Tuning a helical minibinder against a MoaD/ThiS family protein

The starting design was an 80-residue minibinder that laid its second and third helices against a MoaD/ThiS family protein from a Nitrospinota bacterium. All structures and binding outcomes here are computer predictions, with none measured at the bench.

Target sequence: MRIILLPKGEEQEFSGRRRVAEVLKALDILPETVLVVKDNTLVTADEMVEADAVLRIIPVISGGHSGEMYQVS

Starting binder sequence: NNEEEERIRLRRMKKRVIKRFVQEADRLASKIPESEEAEEITSLFDQAVSKLEKADSERKAMKYVMNLRQLLALLRQLAQ

Modelled complex:
């Protein structure tokens, strides 16, 4: 399966069918810090995904921009 | 029995939580510029609402509540 880490679009590969949680653990990603999307469908960490799946991982950053200007301003 | 009472409490909790999340998303909608990112986040929000409606345990429900909180945070960022 292909894993696309957003926003940079870095790709990783995993062989075989496995749970989303196993993918996140192998990447050292805490499940609560990301949204995982398969073919425009939200999936949770306990869901099984097939070996040919393409997963997009969207980081969720809370509080990091509080009280700060955007970098490109 | 306890199981039936817990199912009723779960259903009522889901209804209240969904109402609050949907109302907040509706308030933000007019402040969000159109974009492919906004369309995706809105679609994922609607999916999380649907999944929460179908959740048959508190454990499952809380996962989708977490996703809804994350999606609202992204919507608030887009509304700024």
């Amino acid at each position: 399966m292909r894993i696309i880490l957003l926003p940079k679009g870095e790709e990783q590969e995993f062989s075989g069918r496995r749970r989303v949680a196993e993918v996140l653990k192998a990447l050292d990603i805490l499940p609560e810090t990301v949204l995982v999307v398969k073919d425009n469908t939200l999936v949770t960490a306990d869901e099984m995904v097939e070996a040919d799946a393409v997963l997009r991982i969207i980081p969720v950053i809370s509080g990091g921009h509080s009280g700060e200007m955007y970098q490109v301003s | 029995n306890n199981e039936e009472e817990e199912r009723i409490r779960l259903r009522r909790m889901k209804k209240r939580v969904i109402k609050r999340f949907v109302q907040e998303a509706d308030r933000l909608a007019s402040k969000i510029p159109e974009s492919e990112e906004a369309e995706e986040i809105t679609s994922l929000f609607d999916q999380a609402v649907s999944k929460l409606e179908k959740a048959d345990s508190e454990r499952k429900a809380m996962k989708y509540v977490m996703n809804l909180r994350q999606l609202l945070a992204l919507l608030r960022q887009l509304a700024q």

From helix 2, the binder's Glu40 formed a salt bridge with target Arg56, Leu44 rested on target Val37 and Leu42, and Gln47 and Lys51 hydrogen-bonded to the backbone of a target loop. From helix 3, Asn67, Gln70 and Leu71 gathered around target Leu35, while Lys63 paired with target Asp46. Each mutant below changed binder residues in the best design so far, the incumbent, and was compared with it.

The first mutant was Gln47→Glu/Gln70→Tyr. Gln47 had hydrogen-bonded to the backbone of target Asn40 and Leu42, and Gln70 to that of target Glu32 while touching Leu35 and Val60. The pair hurt predicted binding. The binder shifted, leaving Glu47 against target Asn40 and Tyr70 against target Leu35 and Leu42, without those hydrogen bonds. Glutamate cannot donate a hydrogen bond as glutamine can, and tyrosine is bulky, so either might have been responsible.

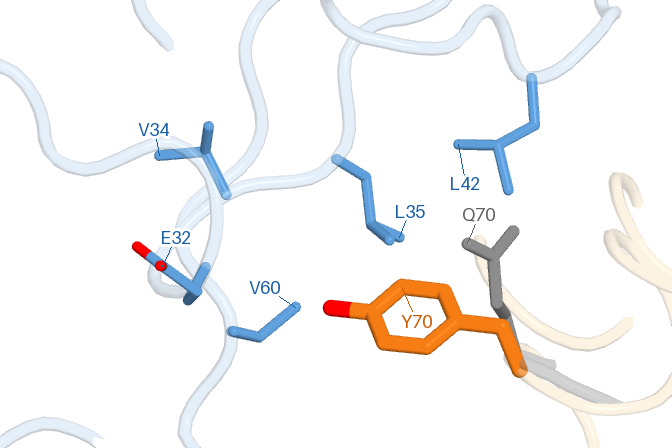
Gln70→Tyr near target Glu32, Leu35, Leu42 and Val60, with the old binder overlaid on the new pose; old side chains are gray, new ones orange and target residues blue. Each close-up shows one of several predicted models, with close polar atoms joined by dashes; only those that persist from model to model count as bonds in the text.

Next came Ala48→Glu/Tyr64→Trp. Ala48 had only grazed target Leu42, and Tyr64 had leaned on target Thr44. This variant behaved as a compromised binder in the model. The pose moved, and Glu48 met target Leu42 while Trp64 scarcely reached Thr44. A charge beside a leucine and an enlarged ring were both plausible causes.

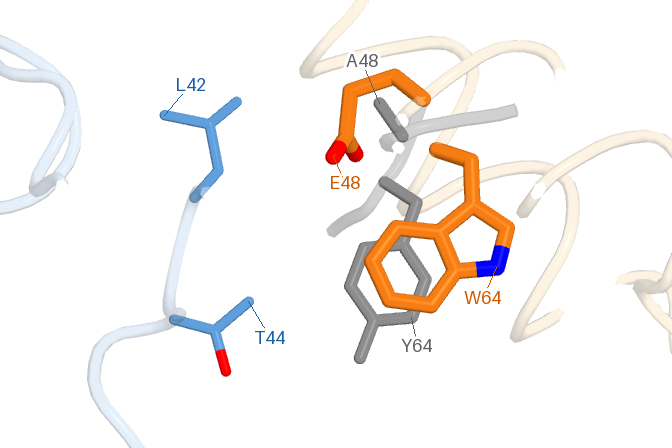
Ala48→Glu/Tyr64→Trp with target Leu42 and Thr44.

Glu40→Asp/Leu74→Glu altered the partner of target Arg56 and a leucine that brushed target Leu35. With both introduced, binding was expected to weaken sharply. No reliable complex emerged. Aspartate may have been too short for the salt bridge, or glutamate too polar for the greasy surface near position 74.

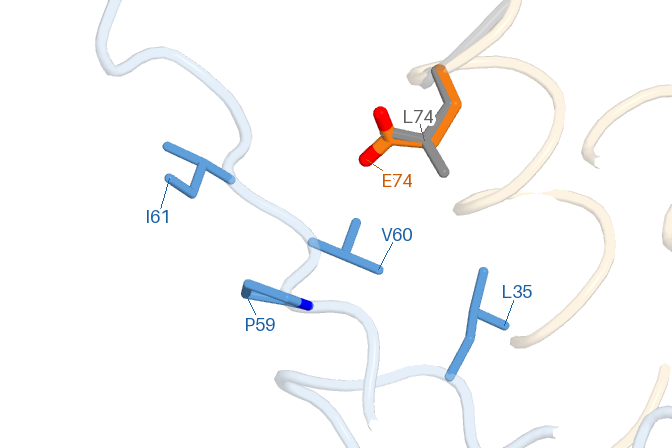
Leu74→Glu overlaid on the earlier pose, near target Leu35, Val60 and Ile61.

Ala48→Thr changed only the small residue at the edge of target Leu42. The mutant was predicted to bind far less tightly than the incumbent. It found no dependable pose, which alanine's faint contact did not explain. Threonine branches close to the backbone and suits helices poorly, which might account for it faring worse than the mutant carrying the longer glutamate.

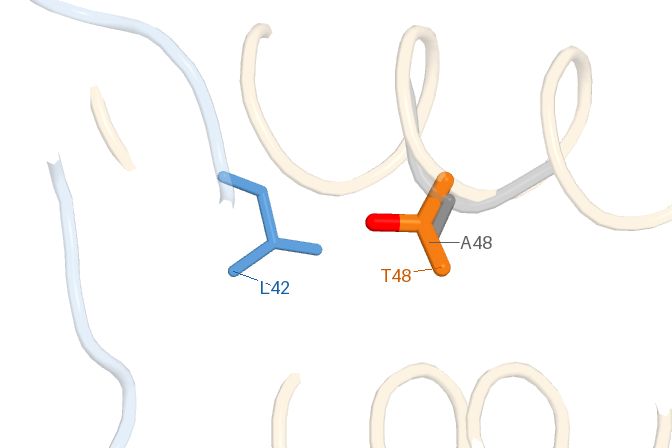
Ala48→Thr overlaid on the earlier pose, beside target Leu42.

In Lys60→Ala/Gln77→Arg, both on helix 3, the lysine had made no lasting target contact and the glutamine had just skimmed target Ile61. As modelled, this variant engaged the target more strongly, and it became the incumbent. Arg77 hydrogen-bonded to the backbone of target Val60, binder Lys63 settled closer against target Asp46, and Ala60 stayed clear. Arginine's long reach offered one explanation and alanine's liking for helices another, but the two mutations were not separated.

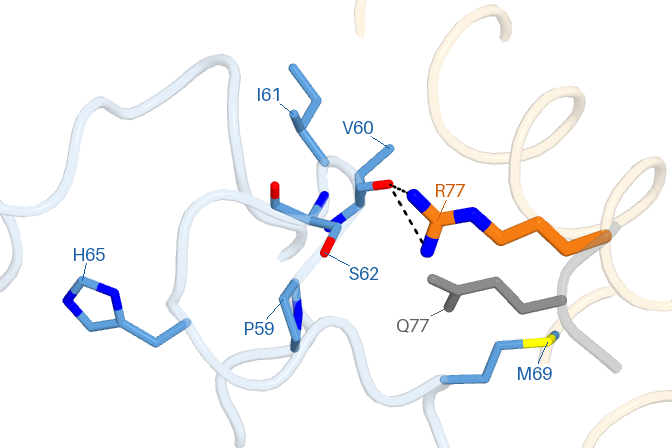
Gln77→Arg near target Pro59, Val60, Ile61 and Ser62.

Gln70→Glu placed a charge on the residue that bonded to the backbone of target Glu32. Swapped into the new incumbent, it impaired computed binding. Glu70 still touched target Leu35 and Val60, but the hydrogen bond was gone. An acid was probably unwelcome between hydrophobic side chains and the target's own glutamate.

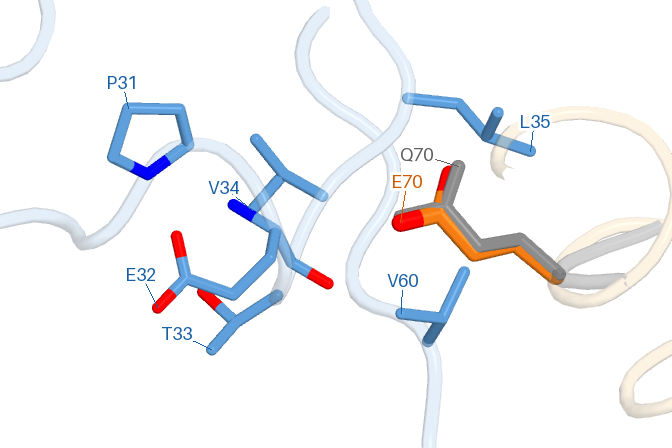
Gln70→Glu among target Glu32, Leu35 and Val60, with the old binder overlaid on the new pose.

Binding was then evaluated for Glu40→Asp/Gln47→Met. In the incumbent, Glu40 bonded to target Arg56 and Tyr70, and Gln47 to the loop backbone at target Asn40 and Leu42. The predicted damage was severe. Asp40 held no stable contact, and Met47 merely lay against target Asn40 and Thr41. Helix 2 had lost polar anchors at both positions, apparently because one side chain fell short and the other lacked a donor.

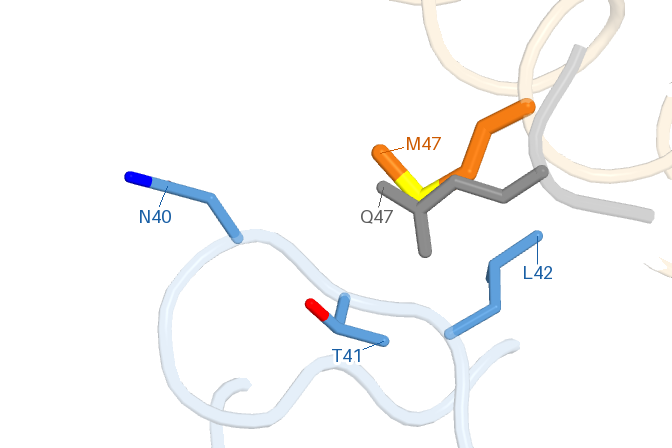
Gln47→Met beside target Asn40, Thr41 and Leu42.

Glu36→Thr/Gln70→His combined a helix 2 residue with no regular target partner and the glutamine beside target Glu32, Leu35 and Val60. The variant behaved as a much poorer binder in the prediction. His70 kept the backbone hydrogen bond and the same neighbors, and Thr36 stayed away from the target, so the contacts gave no explanation. A rigid ring at 70 or a less stable helix at 36 remained possibilities.

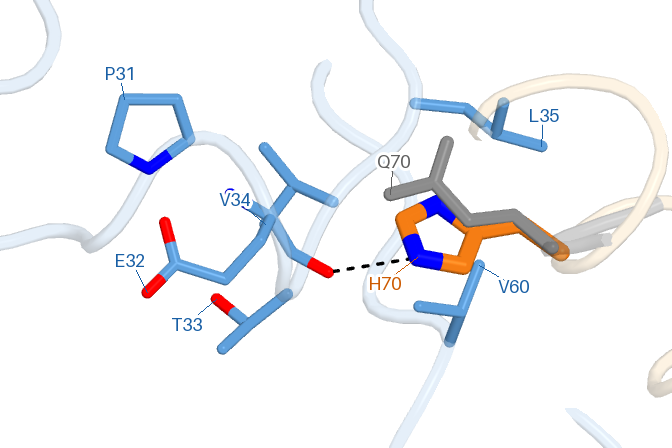
Gln70→His with target Glu32, Val34, Leu35 and Val60.

Tyr64→Ala removed the ring that rested on target Thr44. With this single mutation, binding was forecast to fall steeply. The model could no longer place the binder with confidence. The tyrosine seemed to give important support, perhaps to the binder's own fold as well, and the earlier tryptophan's poor contact suggested that bulk alone was no substitute.

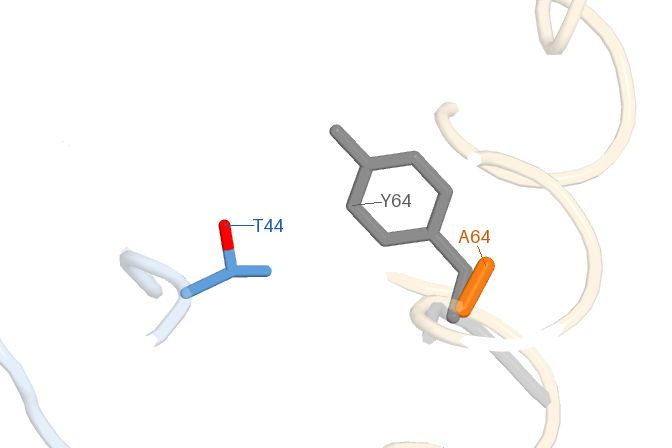
Tyr64→Ala overlaid on the earlier pose, beside target Thr44.

Gln70→Leu exchanged the amide that bonded to target Glu32's backbone for a hydrocarbon of similar size. This mutant was predicted to bind more tightly and took over as the incumbent. Leu70 nestled against target Thr33, Val34, Leu35, Val60 and Ile61. Binder Glu37 and Arg77 gained hydrogen bonds to target Tyr70, while binder Lys51 let go of target Leu42. Covering this largely hydrophobic patch was evidently worth more than the lost backbone bond.

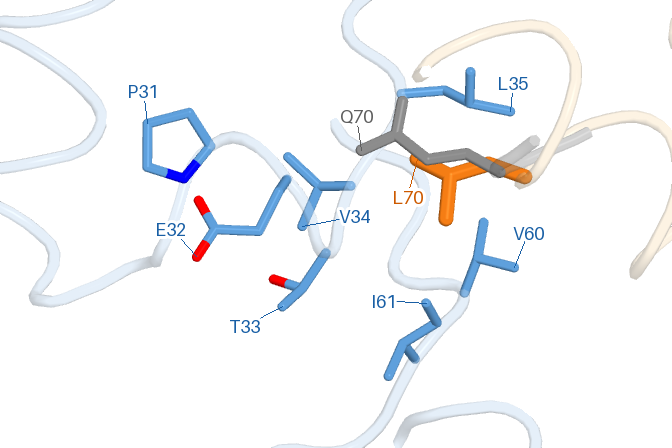
Gln70→Leu among target Thr33, Val34, Leu35, Val60 and Ile61.

Next door, Leu71→Gln replaced a leucine that lay on target Leu35. The modelled variant engaged the target less strongly than the incumbent did. Gln71 kept the contact, but binder Asn67 slipped off target Leu35 and binder Glu37 lost target Tyr70. A polar amide probably made a poorer cover for the target's leucine.

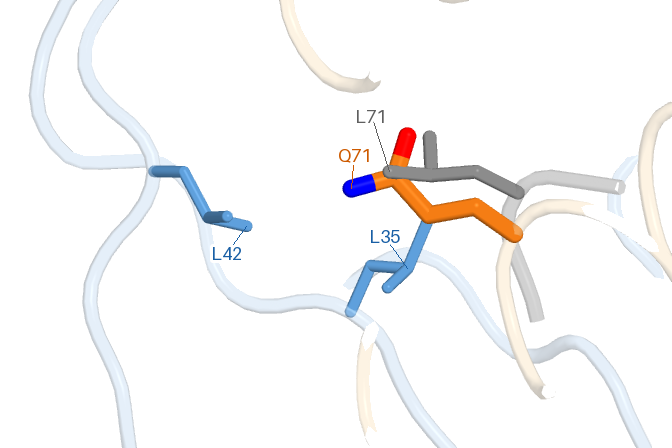
Leu71→Gln with target Leu35 and Leu42.

Asn67→Ile/Leu70→Asn changed the asparagine lying across target Leu35 and Leu42, along with the leucine in the hydrophobic patch. Swapped in together, they badly impaired predicted binding. The pose shifted, with Ile67 touching only target Leu42, and Asn70 bonding to the backbone of target Glu32 and touching Val60. Neither now covered target Leu35, a likely cost that the restored hydrogen bond did not repay.

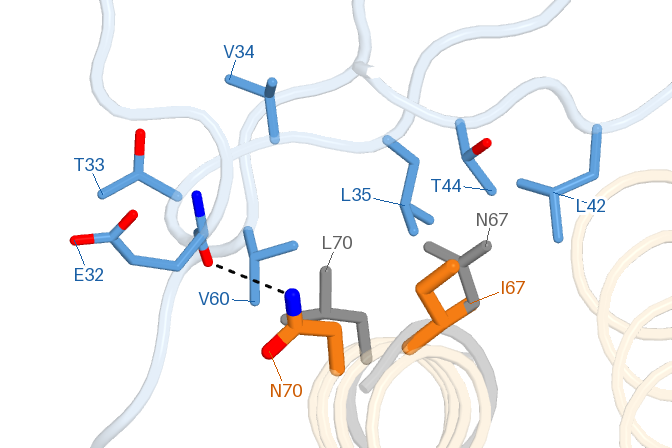
Asn67→Ile/Leu70→Asn near target Glu32, Leu35, Leu42 and Val60.

Binding was evaluated for Lys63→Tyr, at the lysine that formed a salt bridge with target Asp46. The mutation neither helped nor hurt appreciably in the model, so the incumbent stayed. Tyr63 spread over target Thr44, Ala45 and Asp46, and binder Lys51 bonded to the backbone of target Leu42. Either these contacts compensated or the salt bridge had been worth little.

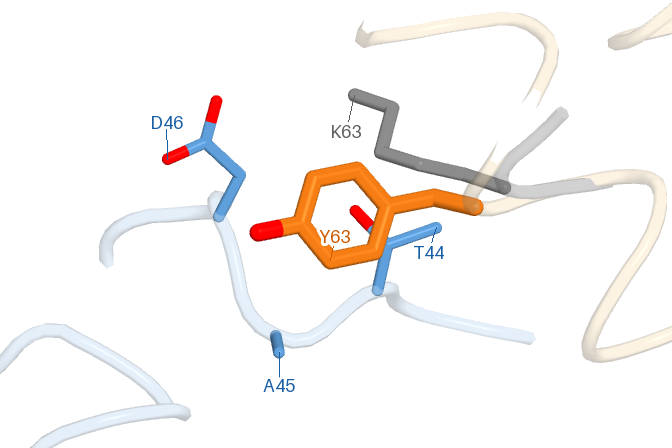
Lys63→Tyr along target Thr44, Ala45 and Asp46.

Lys63→Leu/Arg77→Ala removed both that salt bridge and the arginine's hydrogen bonds to the backbone of target Val60 and Tyr70. The variant behaved as a predicted equivalent of the incumbent and was not kept. Leu63 touched target Thr44 and Asp46, Ala77 had no consistent partner, and binder Arg59 took over the pairing with target Asp46. Arg77 thus looked dispensable here, a reason for caution in crediting it with the earlier gain.

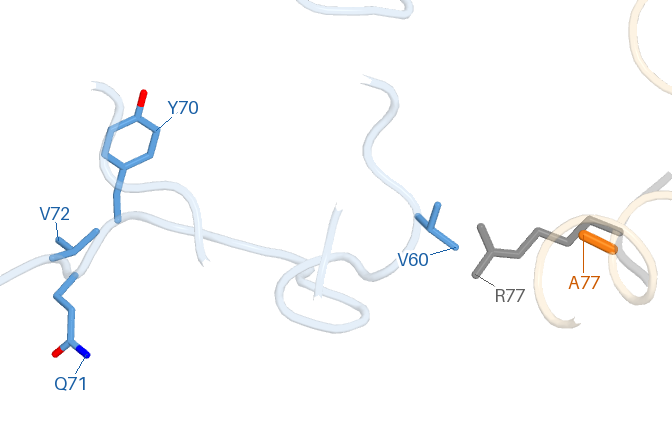
Arg77→Ala near target Val60, Tyr70, Gln71 and Val72.

Lys63→Ser/Asn67→Ala shrank the partner of target Asp46 and the residue spanning target Leu35 and Leu42. With both introduced, binding was expected to stay about the same, and the incumbent stood. Ser63 touched target Thr44, while Ala67 hardly reached either leucine. Both original side chains apparently contributed less than their contacts implied.

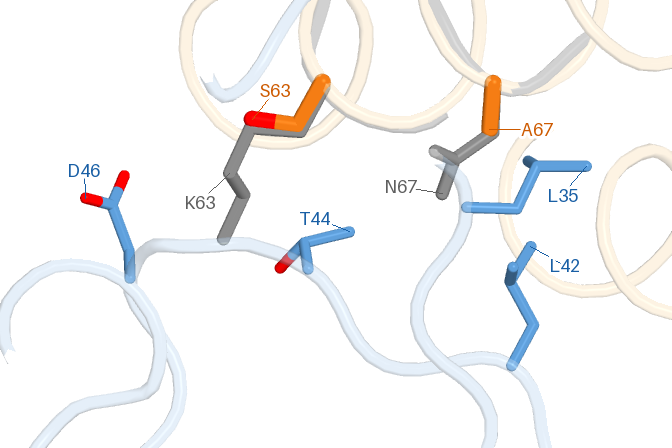
Lys63→Ser/Asn67→Ala near target Leu35, Leu42, Thr44 and Asp46, with the old binder overlaid on the new pose.

Back on helix 2, Leu44→Val/Gln47→Arg altered the leucine resting on target Val37 and Leu42 and the glutamine holding the loop backbone. This mutant was computed to bind much less tightly. It had no trustworthy pose to inspect. Valine may have been too short to reach the hydrophobic surface, or arginine too long to reproduce glutamine's bonds.

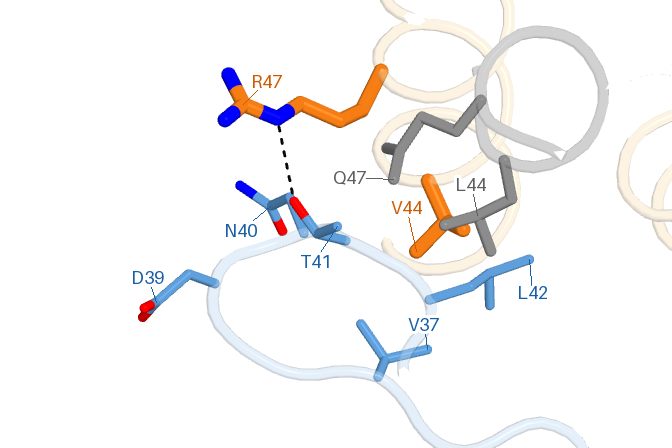
Leu44→Val/Gln47→Arg near target Val37, Asn40, Thr41 and Leu42.

Lys63→Leu/Leu70→Gln replaced the lysine at target Asp46 and returned the residue in the hydrophobic patch to glutamine. In the model, it engaged the target less strongly than the incumbent did. Gln70 bonded to the backbone of target Glu32 and Val34 but covered less of the patch, and binder Glu37 and Arg77 lost their hydrogen bonds. Since Leu63 had been tolerated in another mutant, the glutamine was the likelier cause.

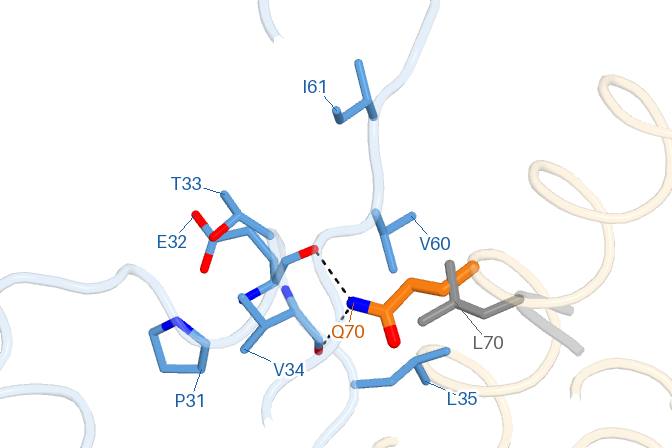
Leu70→Gln among target Glu32, Val34, Leu35 and Val60.

Leu70→Ala cut back the side chain that reached target Thr33, Val34, Leu35, Val60 and Ile61. Swapped into the incumbent, it greatly impaired predicted binding. Ala70 retained only target Leu35 and Val60. Being nonpolar was seemingly not enough, as the residue also had to fill the space.

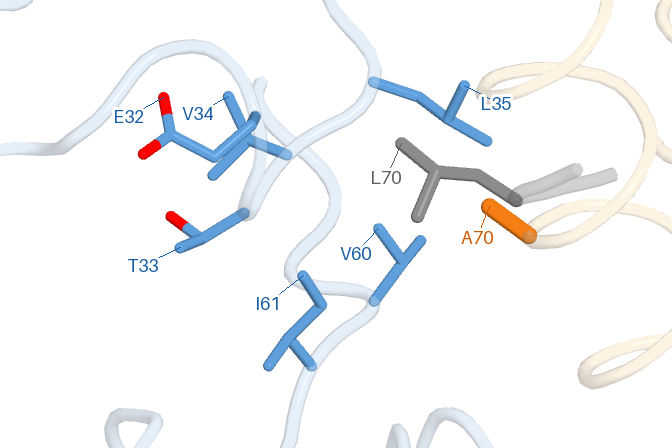
Leu70→Ala with target Thr33, Val34, Leu35, Val60 and Ile61.

Binding was also evaluated for Met66→Gln/Leu74→Val, where Met66 had lain against target Glu32 and Leu74 against target Val60. The pair hurt computed binding heavily. Gln66 lost its hold, Val74 touched target Leu35 and Val60, and the binder moved, breaking Gln47's bond to the backbone of target Leu42. A more polar residue at 66 or a shorter, branched one at 74 could have unseated helix 3.

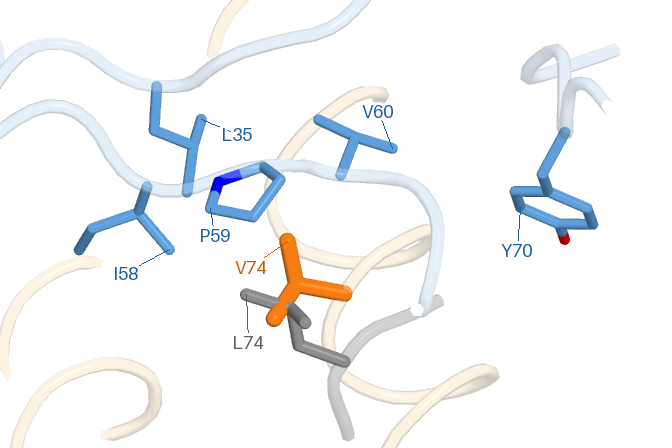
Leu74→Val near target Leu35, Ile58, Pro59 and Val60.

The best design overall was therefore Lys60→Ala/Gln70→Leu/Gln77→Arg, which had a confidently modelled interface and was predicted to bind far better than the starting design.

Final binder sequence: NNEEEERIRLRRMKKRVIKRFVQEADRLASKIPESEEAEEITSLFDQAVSKLEKADSERAAMKYVMNLRLLLALLRRLAQ

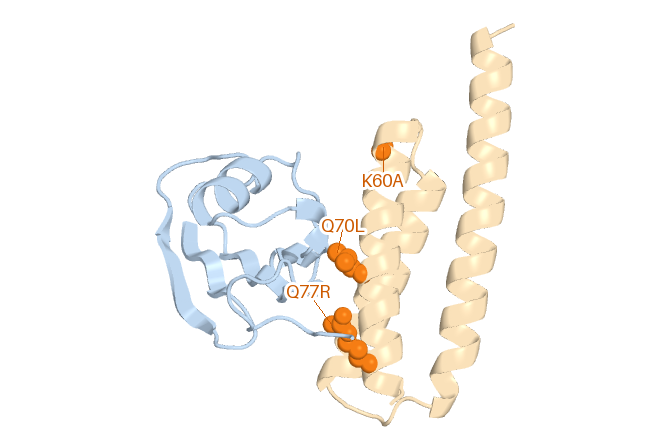
The whole final complex, with the target pale blue, the binder pale orange and side chains that differ from the start as orange spheres.

For this target, the predictions favored well-fitted hydrophobic cover of its Leu35 and Val60. Binder position 70 did best with leucine, ahead of glutamine, glutamate or alanine, and mutants carrying tyrosine, histidine or asparagine there also lost ground. Leucine was preferred to glutamine at 71, and tyrosine to alanine at 64, over target Thr44. Binder Met66 and Leu74 looked worth keeping, though they were only changed alongside other residues.

On helix 2, with the same caveat, the predictions favored a full-length glutamate at 40 for target Arg56, leucine at 44 for target Val37 and Leu42, and glutamine at 47 for the loop backbone. Alanine was the safest choice at 48. Binder position 63 accepted varied side chains, and 67 and 77 tolerated alanine in the pairs tried. The moves to avoid, by these predictions, were putting acids against the hydrophobic patch, shortening the side chains that covered it, and giving up that cover for a hydrogen bond.